# Fitting a nanobody to a VOC family protein, swap by swap

Water competes for every charged group on a protein, so a binder that covers one has to offer a suitable partner in return. The site studied here, on a VOC family protein from Actinomycetes, mixed acidic and basic side chains with aromatic rings. The problem was to satisfy both kinds of surface with one 118-residue nanobody.

Nothing was measured at the bench, and all structures and outcomes came from computer prediction.

Target sequence: MTNEFTLRGVMLPVEDLDTALHFYSDTLGWTLRFRDGDRYASLDAGVTTIALAAPVEQPVEGRPALPVKVRDVARAVAALSDAGVDILLAPVNGPDEVRAAVRDTAGNIISLYAPLEAAAVSGGLDV

Starting nanobody, the first lead: QVQLQESGGGLVQPGGSLRLSCAASGSTSRIYAMGWYRQVPGKERELVATITSNGGTSFADSARGRFTISRGNAKNTVYLQMNNLKPEDTAVYYCWSETDPFSGSETWGQGTQVTVSS

Modelled complex:
């Protein structure tokens, strides 16, 4: 495998999702793809997707992040840690995905994620 | 690969109601969100309503208060209840699904025509 890290857009920290949507959707004209309560909204900004994340969804509060999909977050974090990368958030389970965060050489936030693999009898269908 | 099959479209008078259904099949274990978009000829597709795996919903301003979105018991089916329909709601309605919270894996149904005419 020559590339196991896939960029999936840009995550922007916002304080209030409604205010942010007024700017990005109503003013800039970016199309809302979907919204999850007051926590998160996904916008189609042309060639990429922009995620608007309230504080509870921000990997580092107040900081933008690059969401990067991997096959296995724990394995990716272990490999990056072995390579000397600064691990900001160890792997943790969210509702639908495993998440972690690392910092690049300039302090930019990389949010690593992968879907949960575990089956949930009452919560939906799994692989 | 997820496949989506819509049903429930048709012709209705202004003020009437329709219920659209969409069933997902295939690799459905990773469906993060499902919902409905619509398209009038010559215009871009626009969001109507979505529902996430967590139950979070969103609606276009034009649908808010008149439409509701829900999931079936197995969570592979999504329903759009459309009430108080107006001629402006006439469009092809597409079921939509997303398997990634950010981008890259959306799937669309074939579309079902909804026509609201007096």
């Amino acid at each position: 495998m020559t590339n196991e890290f896939t960029l999936r857009g840009v995550m922007l920290p916002v304080e209030d999702l409604d205010t942010a949507l007024h700017f990005y959707s109503d003013t800039l004209g970016w199309t809302l793809r979907f919204r999850d309560g007051d926590r998160y909204a996904s916008l189609d900004a042309g060639v990429t997707t922009i995620a608007l994340a309230a504080p509870v969804e921000q990997p580092v509060e107040g900081r933008p992040a690059l969401p990067v999909k991997v096959r296995d977050v724990a394995r990716a974090v272990a490999a990056l840690s072995d390579a000397g990368v600064d691990i900001l958030l160890a792997p943790v389970n969210g509702p639908d995905e495993v998440r972690a965060a690392v910092r690049d050489t300039a302090g930019n936030i990389i949010s690593l994620y992968a879907p949960l693999e575990a089956a949930a009898v009452s919560g939906g269908l799994d692989v | 690969q997820v496949q989506l099959q819509e049903s429930g479209g048709g012709l209705v008078q202004p003020g009437g109601s329709l219920r659209l259904s969409c069933a997902a099949s295939g690799s459905t274990s990773r469906i993060y969100a499902m919902g409905w978009y619509r398209q009038v000829p010559g215009k871009e597709r626009e969001l109507v309503a979505t529902i996430t795996s967590n139950g979070g919903t969103s609606f276009a301003d034009s649908a808010r208060g008149r439409f509701t979105i829900s999931r079936g018991n197995a969570k592979n089916t999504v329903y759009l209840q459309m009430n108080n329909l107006k001629p402006e709601d006439t469009a092809v309605y597409y079921c939509w699904s997303e398997t990634d919270p950010f981008s890259g894996s959306e799937t669309w149904g074939q579309g079902t025509q909804v026509t609201v005419s007096s």

Numbering runs sequentially along each chain and follows no antibody scheme. Every swap was in the binder, whose three recognition loops are CDR1, CDR2 and CDR3.

## Asparagine 54 to arginine

The binder bearing Arg54 was predicted to engage the target more tightly than the starting design did. In CDR2, asparagine had hydrogen-bonded to target Asp36. Arginine instead lay against target Pro95 and Arg39, despite the latter's like charge. Its longer reach and the nearby acids may have helped, though the contacts did not clearly explain the gain. This became the current lead.

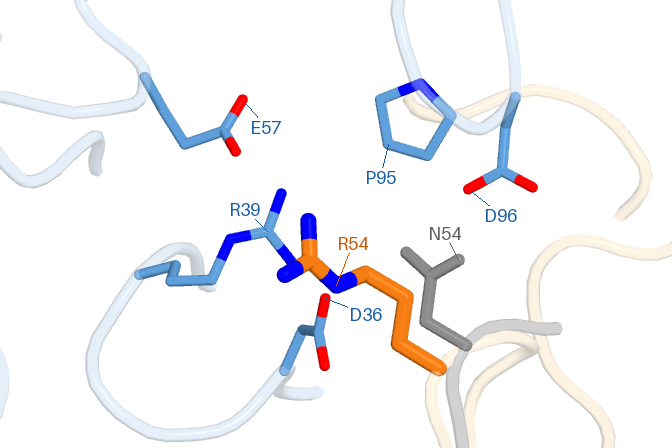
Asparagine 54 to arginine near target Asp36, Arg39 and Pro95, with the old side chain gray, the new one orange and target residues blue. These views use one predicted model apiece and draw its polar contacts as dashes; a bond that most other predictions lack is treated as absent in the text.

## Serine 29 to aspartate, arginine 54 to lysine, phenylalanine 102 to alanine

This variant looked like a far worse binder than the current lead in the model, and was dropped. In CDR3, Phe102 had nestled among target Arg8, Met11, Ala51, Pro67 and Tyr113, of which alanine reached only the last two. Lys54 found a salt bridge to target Glu57, while Asp29 in CDR1 lacked a lasting partner. Losing the ring was a plausible cause, though it was not tested alone.

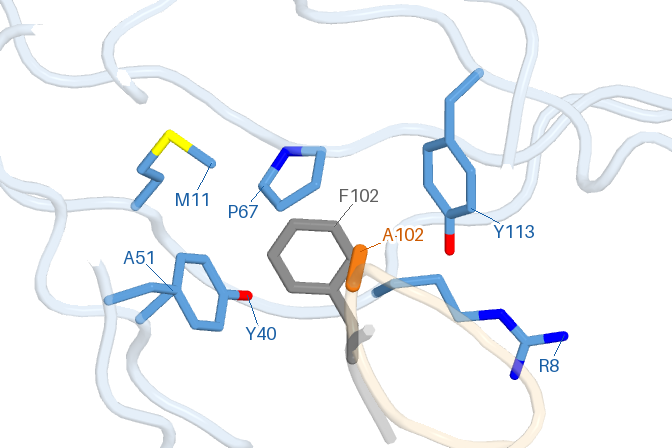
Phenylalanine 102 to alanine among target Arg8, Met11, Ala51, Pro67 and Tyr113.

## Serine 53 to arginine, glycine 56 to serine, proline 101 to lysine

The predicted effect of these swaps on affinity was beneficial. In CDR3, Pro101 had rested on target Tyr113, whereas lysine formed salt bridges with target Glu57, Asp96 and Glu97, a natural match for a flexible, positive side chain. In CDR2, Arg53 traded serine's hydrogen bond to target Asp96 for one to the backbone of target Leu116. Ser56 added bonds to target Asp36 and Gly37, which glycine had only grazed. All three entered the current lead, with their separate contributions unknown.

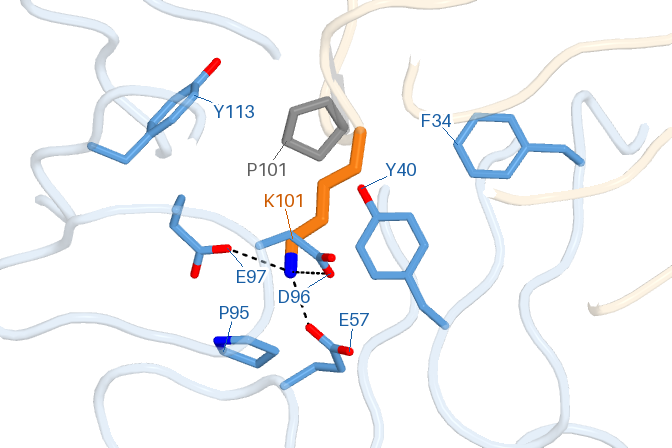
Proline 101 to lysine beside target Tyr40, Glu57, Asp96 and Glu97.

## Threonine 50 to glutamate, arginine 54 to phenylalanine

For binding the target, this CDR2 pair presumably made the nanobody far inferior to the current lead, which was kept. Thr50 had sat against target Phe34, and Arg54 had by now formed salt bridges with target Asp36 and Asp96. The variant could not be placed reliably, so its contacts were unknown. A charge pressed against a ring, or the loss of those bridges, could have been responsible.

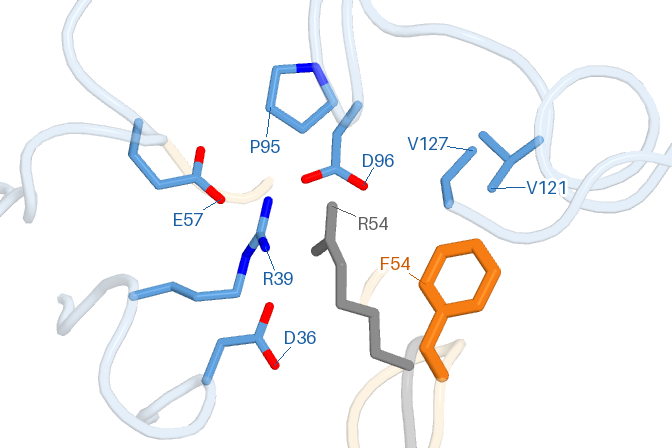
Arginine 54 to phenylalanine, laid onto the earlier design's pose near target Asp36, Arg39 and Asp96.

## Glutamate 98 to leucine

The binder bearing Leu98 was expected to hold the target about as tightly as the current lead did. This CDR3 swap exchanged a salt bridge to target Arg33 for packing against target Phe34. The nonpolar contact may have offset the lost ionic one. Glutamate stayed.

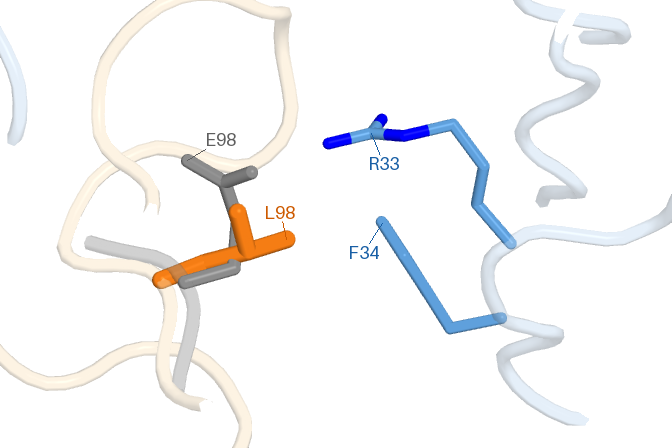
Glutamate 98 to leucine beside target Arg33 and Phe34.

## Tyrosine 32 to glycine

The Gly32 variant was modelled as a worse binder than the current lead. The CDR1 tyrosine had leaned on target Phe34 and Asp96 and hydrogen-bonded to target Asp36. Glycine kept none of this, and binder Arg54 also lost its bridge to target Asp96. Tyrosine, which was retained, probably suited this mixed patch by offering both a ring and a hydroxyl.

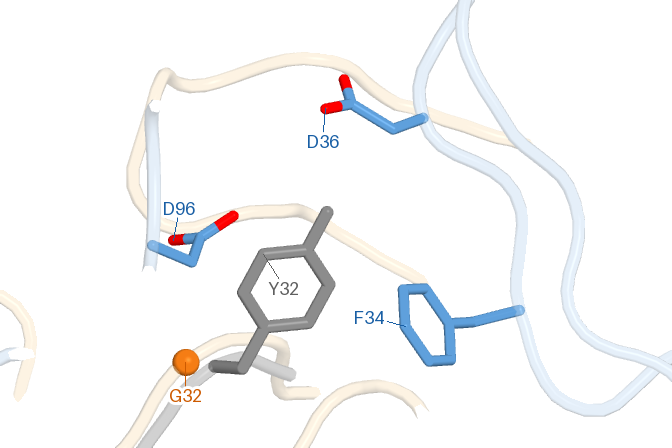
Tyrosine 32 to glycine near target Phe34, Asp36 and Asp96.

## Serine 29 to glutamate, phenylalanine 102 to histidine, glutamate 106 to tryptophan

The computed effect on affinity was strongly detrimental, and the swaps were discarded. Ser29 had hydrogen-bonded to target Glu117 and Ala118, but glutamate, possibly repelled by the former, lost its hold. His102 bonded to target Tyr40 and Glu97 while giving up phenylalanine's contact with target Ala51. In CDR3, Trp106 lay against target Arg33 in place of a salt bridge. Any of these could have contributed.

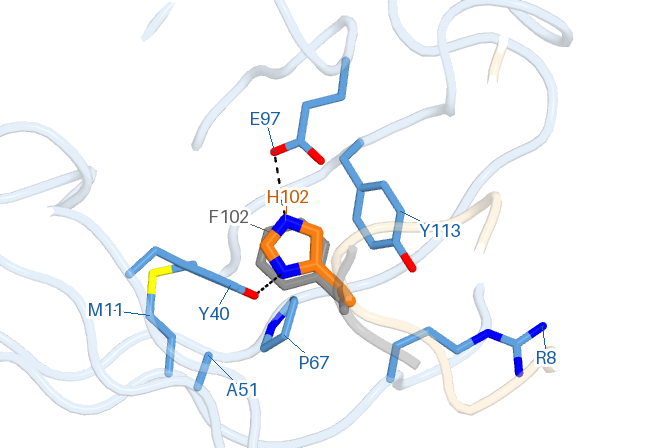
Phenylalanine 102 to histidine among target Tyr40, Ala51, Pro67, Glu97 and Tyr113.

## Threonine 52 to isoleucine, serine 56 to tyrosine

In terms of predicted binding, this pair made the nanobody superior to the current lead. Both old CDR2 side chains had hydrogen-bonded to target Asp36. Isoleucine instead packed against target Phe34 and Asp36, and tyrosine covered target Asp36 and Gly37. Broader packing apparently outweighed the lost bonds, perhaps because binder Arg54 still paired with the aspartate. The swaps were carried forward together.

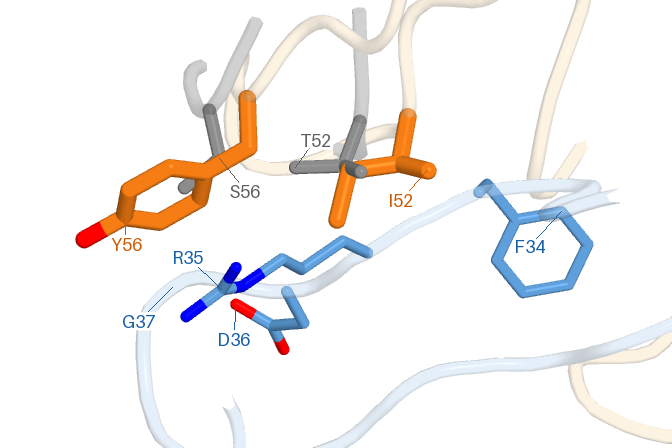
Serine 56 to tyrosine and threonine 52 to isoleucine along target Phe34, Arg35, Asp36 and Gly37.

## Arginine 30 to serine

With Ser30, the binder was computed to engage the target about as tightly as the current lead did. The CDR1 arginine had touched target Glu117 but also sat near the like charge of target Lys69. Serine made no persistent contact, so an attraction and a repulsion may have vanished together. Arginine remained.

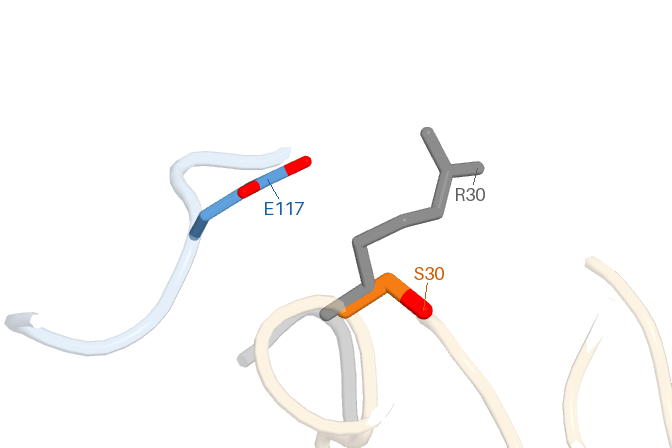
Arginine 30 to serine near target Glu117.

## Tyrosine 56 to serine, aspartate 100 to valine

This variant looked, in the prediction, like a much worse binder than the current lead. In CDR3, Asp100 had formed a salt bridge with target Lys69 and a hydrogen bond with target Tyr113. Valine still packed against target Tyr113 and Pro115 but could make neither bond. Ser56 only brushed the surface tyrosine had covered, and the nanobody shifted position. Both losses may have mattered, and neither swap was kept.

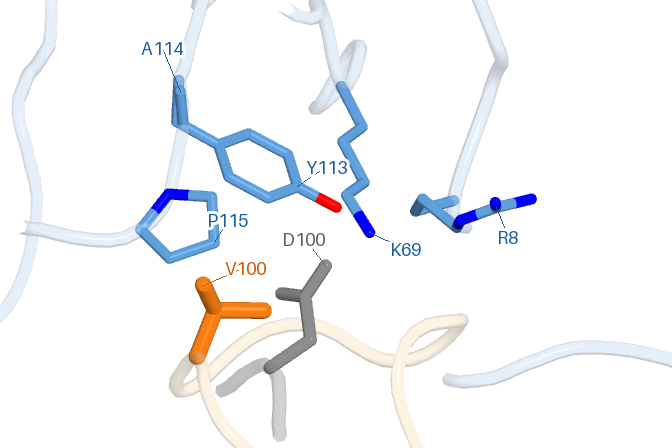
Aspartate 100 to valine beside target Lys69, Tyr113 and Pro115.

## Arginine 53 to tryptophan, arginine 54 to glutamate, aspartate 100 to phenylalanine

The expected effect on affinity was severely detrimental, so the current lead stood. Trp53 lost arginine's links to target Asp96, Leu116 and Ala118. Glu54 put a negative charge beside target Asp36, arginine's former partner. Phe100 touched target Lys69 and Pro115 without replacing aspartate's polar bonds. Undoing several charge pairs at once probably explained the size of the drop.

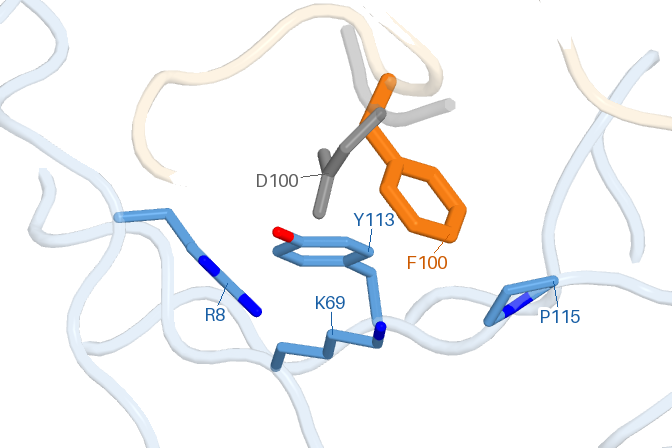
Aspartate 100 to phenylalanine near target Lys69, Tyr113 and Pro115.

## Serine 58 to tryptophan

Trp58 presumably left the nanobody inferior to the current lead at binding, and was not adopted. The CDR2 serine had made little contact, whereas tryptophan packed against target Leu32 and Arg35. However, binder Leu47 lost touch with target Thr31, and binder Thr50 lost its bond to the backbone of target Arg33. The bulky ring may have unsettled its neighbours, although other contacts were gained.

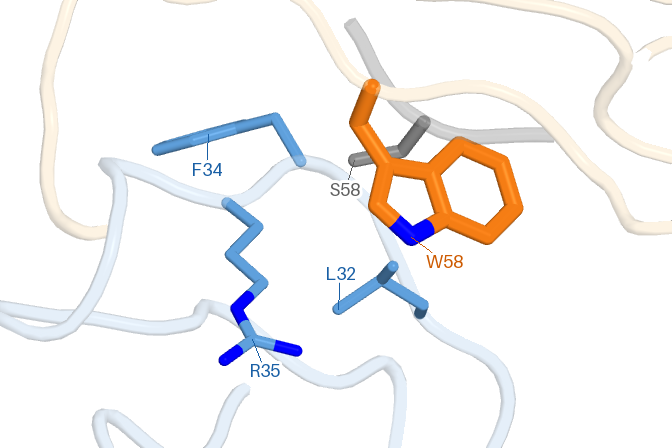
Serine 58 to tryptophan beside target Leu32, Phe34 and Arg35.

## Arginine 54 to phenylalanine

The binder bearing Phe54 alone was predicted to engage the target far less tightly than the current lead did. The salt bridge to target Asp36 disappeared, and the ring settled against target Pro95 and Asp96. The nanobody shifted, and binder Arg53 lost its bond to target Leu116. A nonpolar ring seemed a poor fit between these acids, which may also have hurt the earlier Phe54 variant. Arginine stayed.

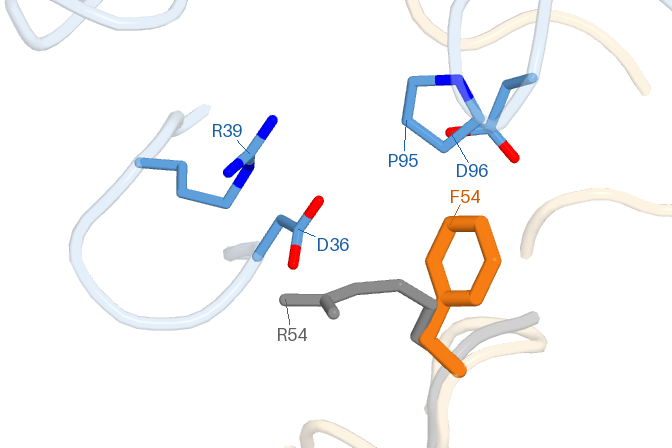
Arginine 54 to phenylalanine among target Asp36, Arg39, Pro95 and Asp96.

## Arginine 54 to lysine, aspartate 100 to tyrosine, phenylalanine 102 to tyrosine

In the model, this variant looked like a far poorer binder than the current lead, and it was set aside. Lys54 preserved the bridge to target Asp36, and Tyr102 kept phenylalanine's packing partners. Tyr100 retained only target Pro115, losing Lys69 and Tyr113, and the nanobody moved, detaching its Ser29 from the target. Suspicion fell on position 100, without clearing the other swaps.

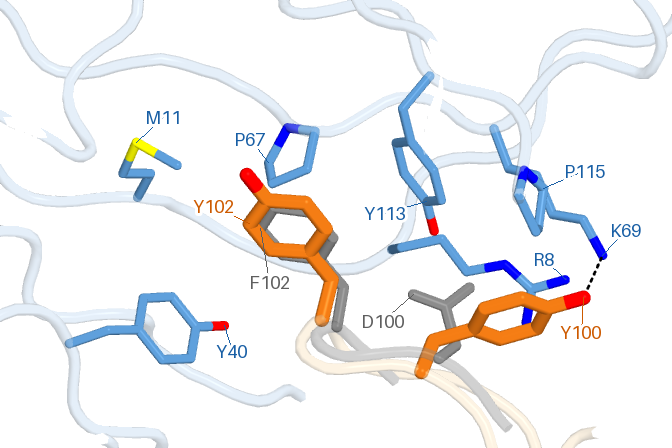
Phenylalanine 102 to tyrosine and aspartate 100 to tyrosine near target Met11, Tyr40, Lys69 and Tyr113.

## Threonine 99 to histidine, aspartate 100 to leucine, glutamate 106 to arginine

The modelled effect of these CDR3 swaps on affinity was sharply detrimental, and none was kept. His99 lost threonine's faint contact with target Pro115. Leu100 packed against target Lys69, Tyr113 and Pro115 but lacked aspartate's polar bonds. Arg106 brought a like charge close to target Arg33, which glutamate had only skimmed. Lost attraction and new repulsion probably combined.

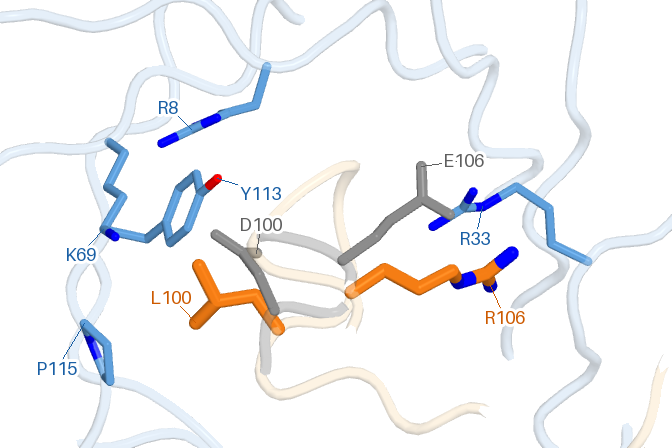
Aspartate 100 to leucine and glutamate 106 to arginine near target Arg33, Lys69 and Tyr113.

## What this target wants

The best design carried Ile52, Arg53, Arg54, Tyr56 and Lys101. It had a confidently modelled interface and was predicted to bind far better than the starting nanobody.

Final sequence: QVQLQESGGGLVQPGGSLRLSCAASGSTSRIYAMGWYRQVPGKERELVATIIRRGYTSFADSARGRFTISRGNAKNTVYLQMNNLKPEDTAVYYCWSETDKFSGSETWGQGTQVTVSS

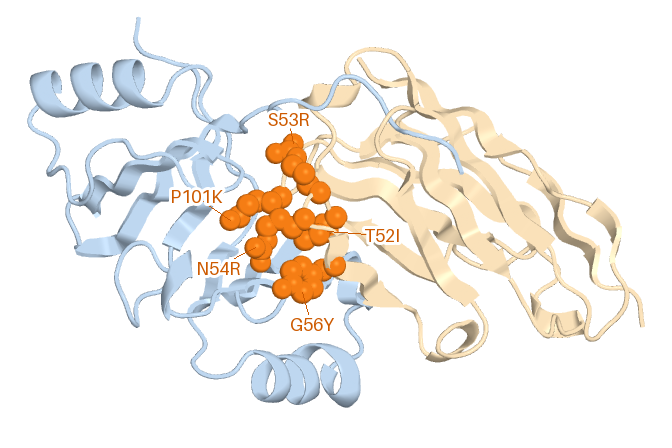
The final complex, with the target pale blue, the binder pale orange and side chains that differ from the start as orange spheres.

The predictions favored positive binder residues facing the target's acids: Arg53 at Asp96, Arg54 at Asp36, and Lys101 at Glu57 and Glu97. They also favored binder Asp100 against target Lys69 and Tyr113, and binder Phe102 in the pocket lined by target Met11, Tyr40, Ala51, Pro67 and Tyr113. Variants replacing either residue all fared far worse, though always with other swaps present.

Around target Phe34 through Gly37, the models favored close packing from binder Tyr32, Ile52 and Tyr56. Binder Ser29 supplied a small polar contact with target Glu117, while positions 30 and 98 tolerated the swaps tried. In the binder, the predictions argued against phenylalanine at 54, glycine at 32 and tryptophan at 58 and, less directly, against acids at 29 or 54, arginine at 106 and uncharged packing residues at 100.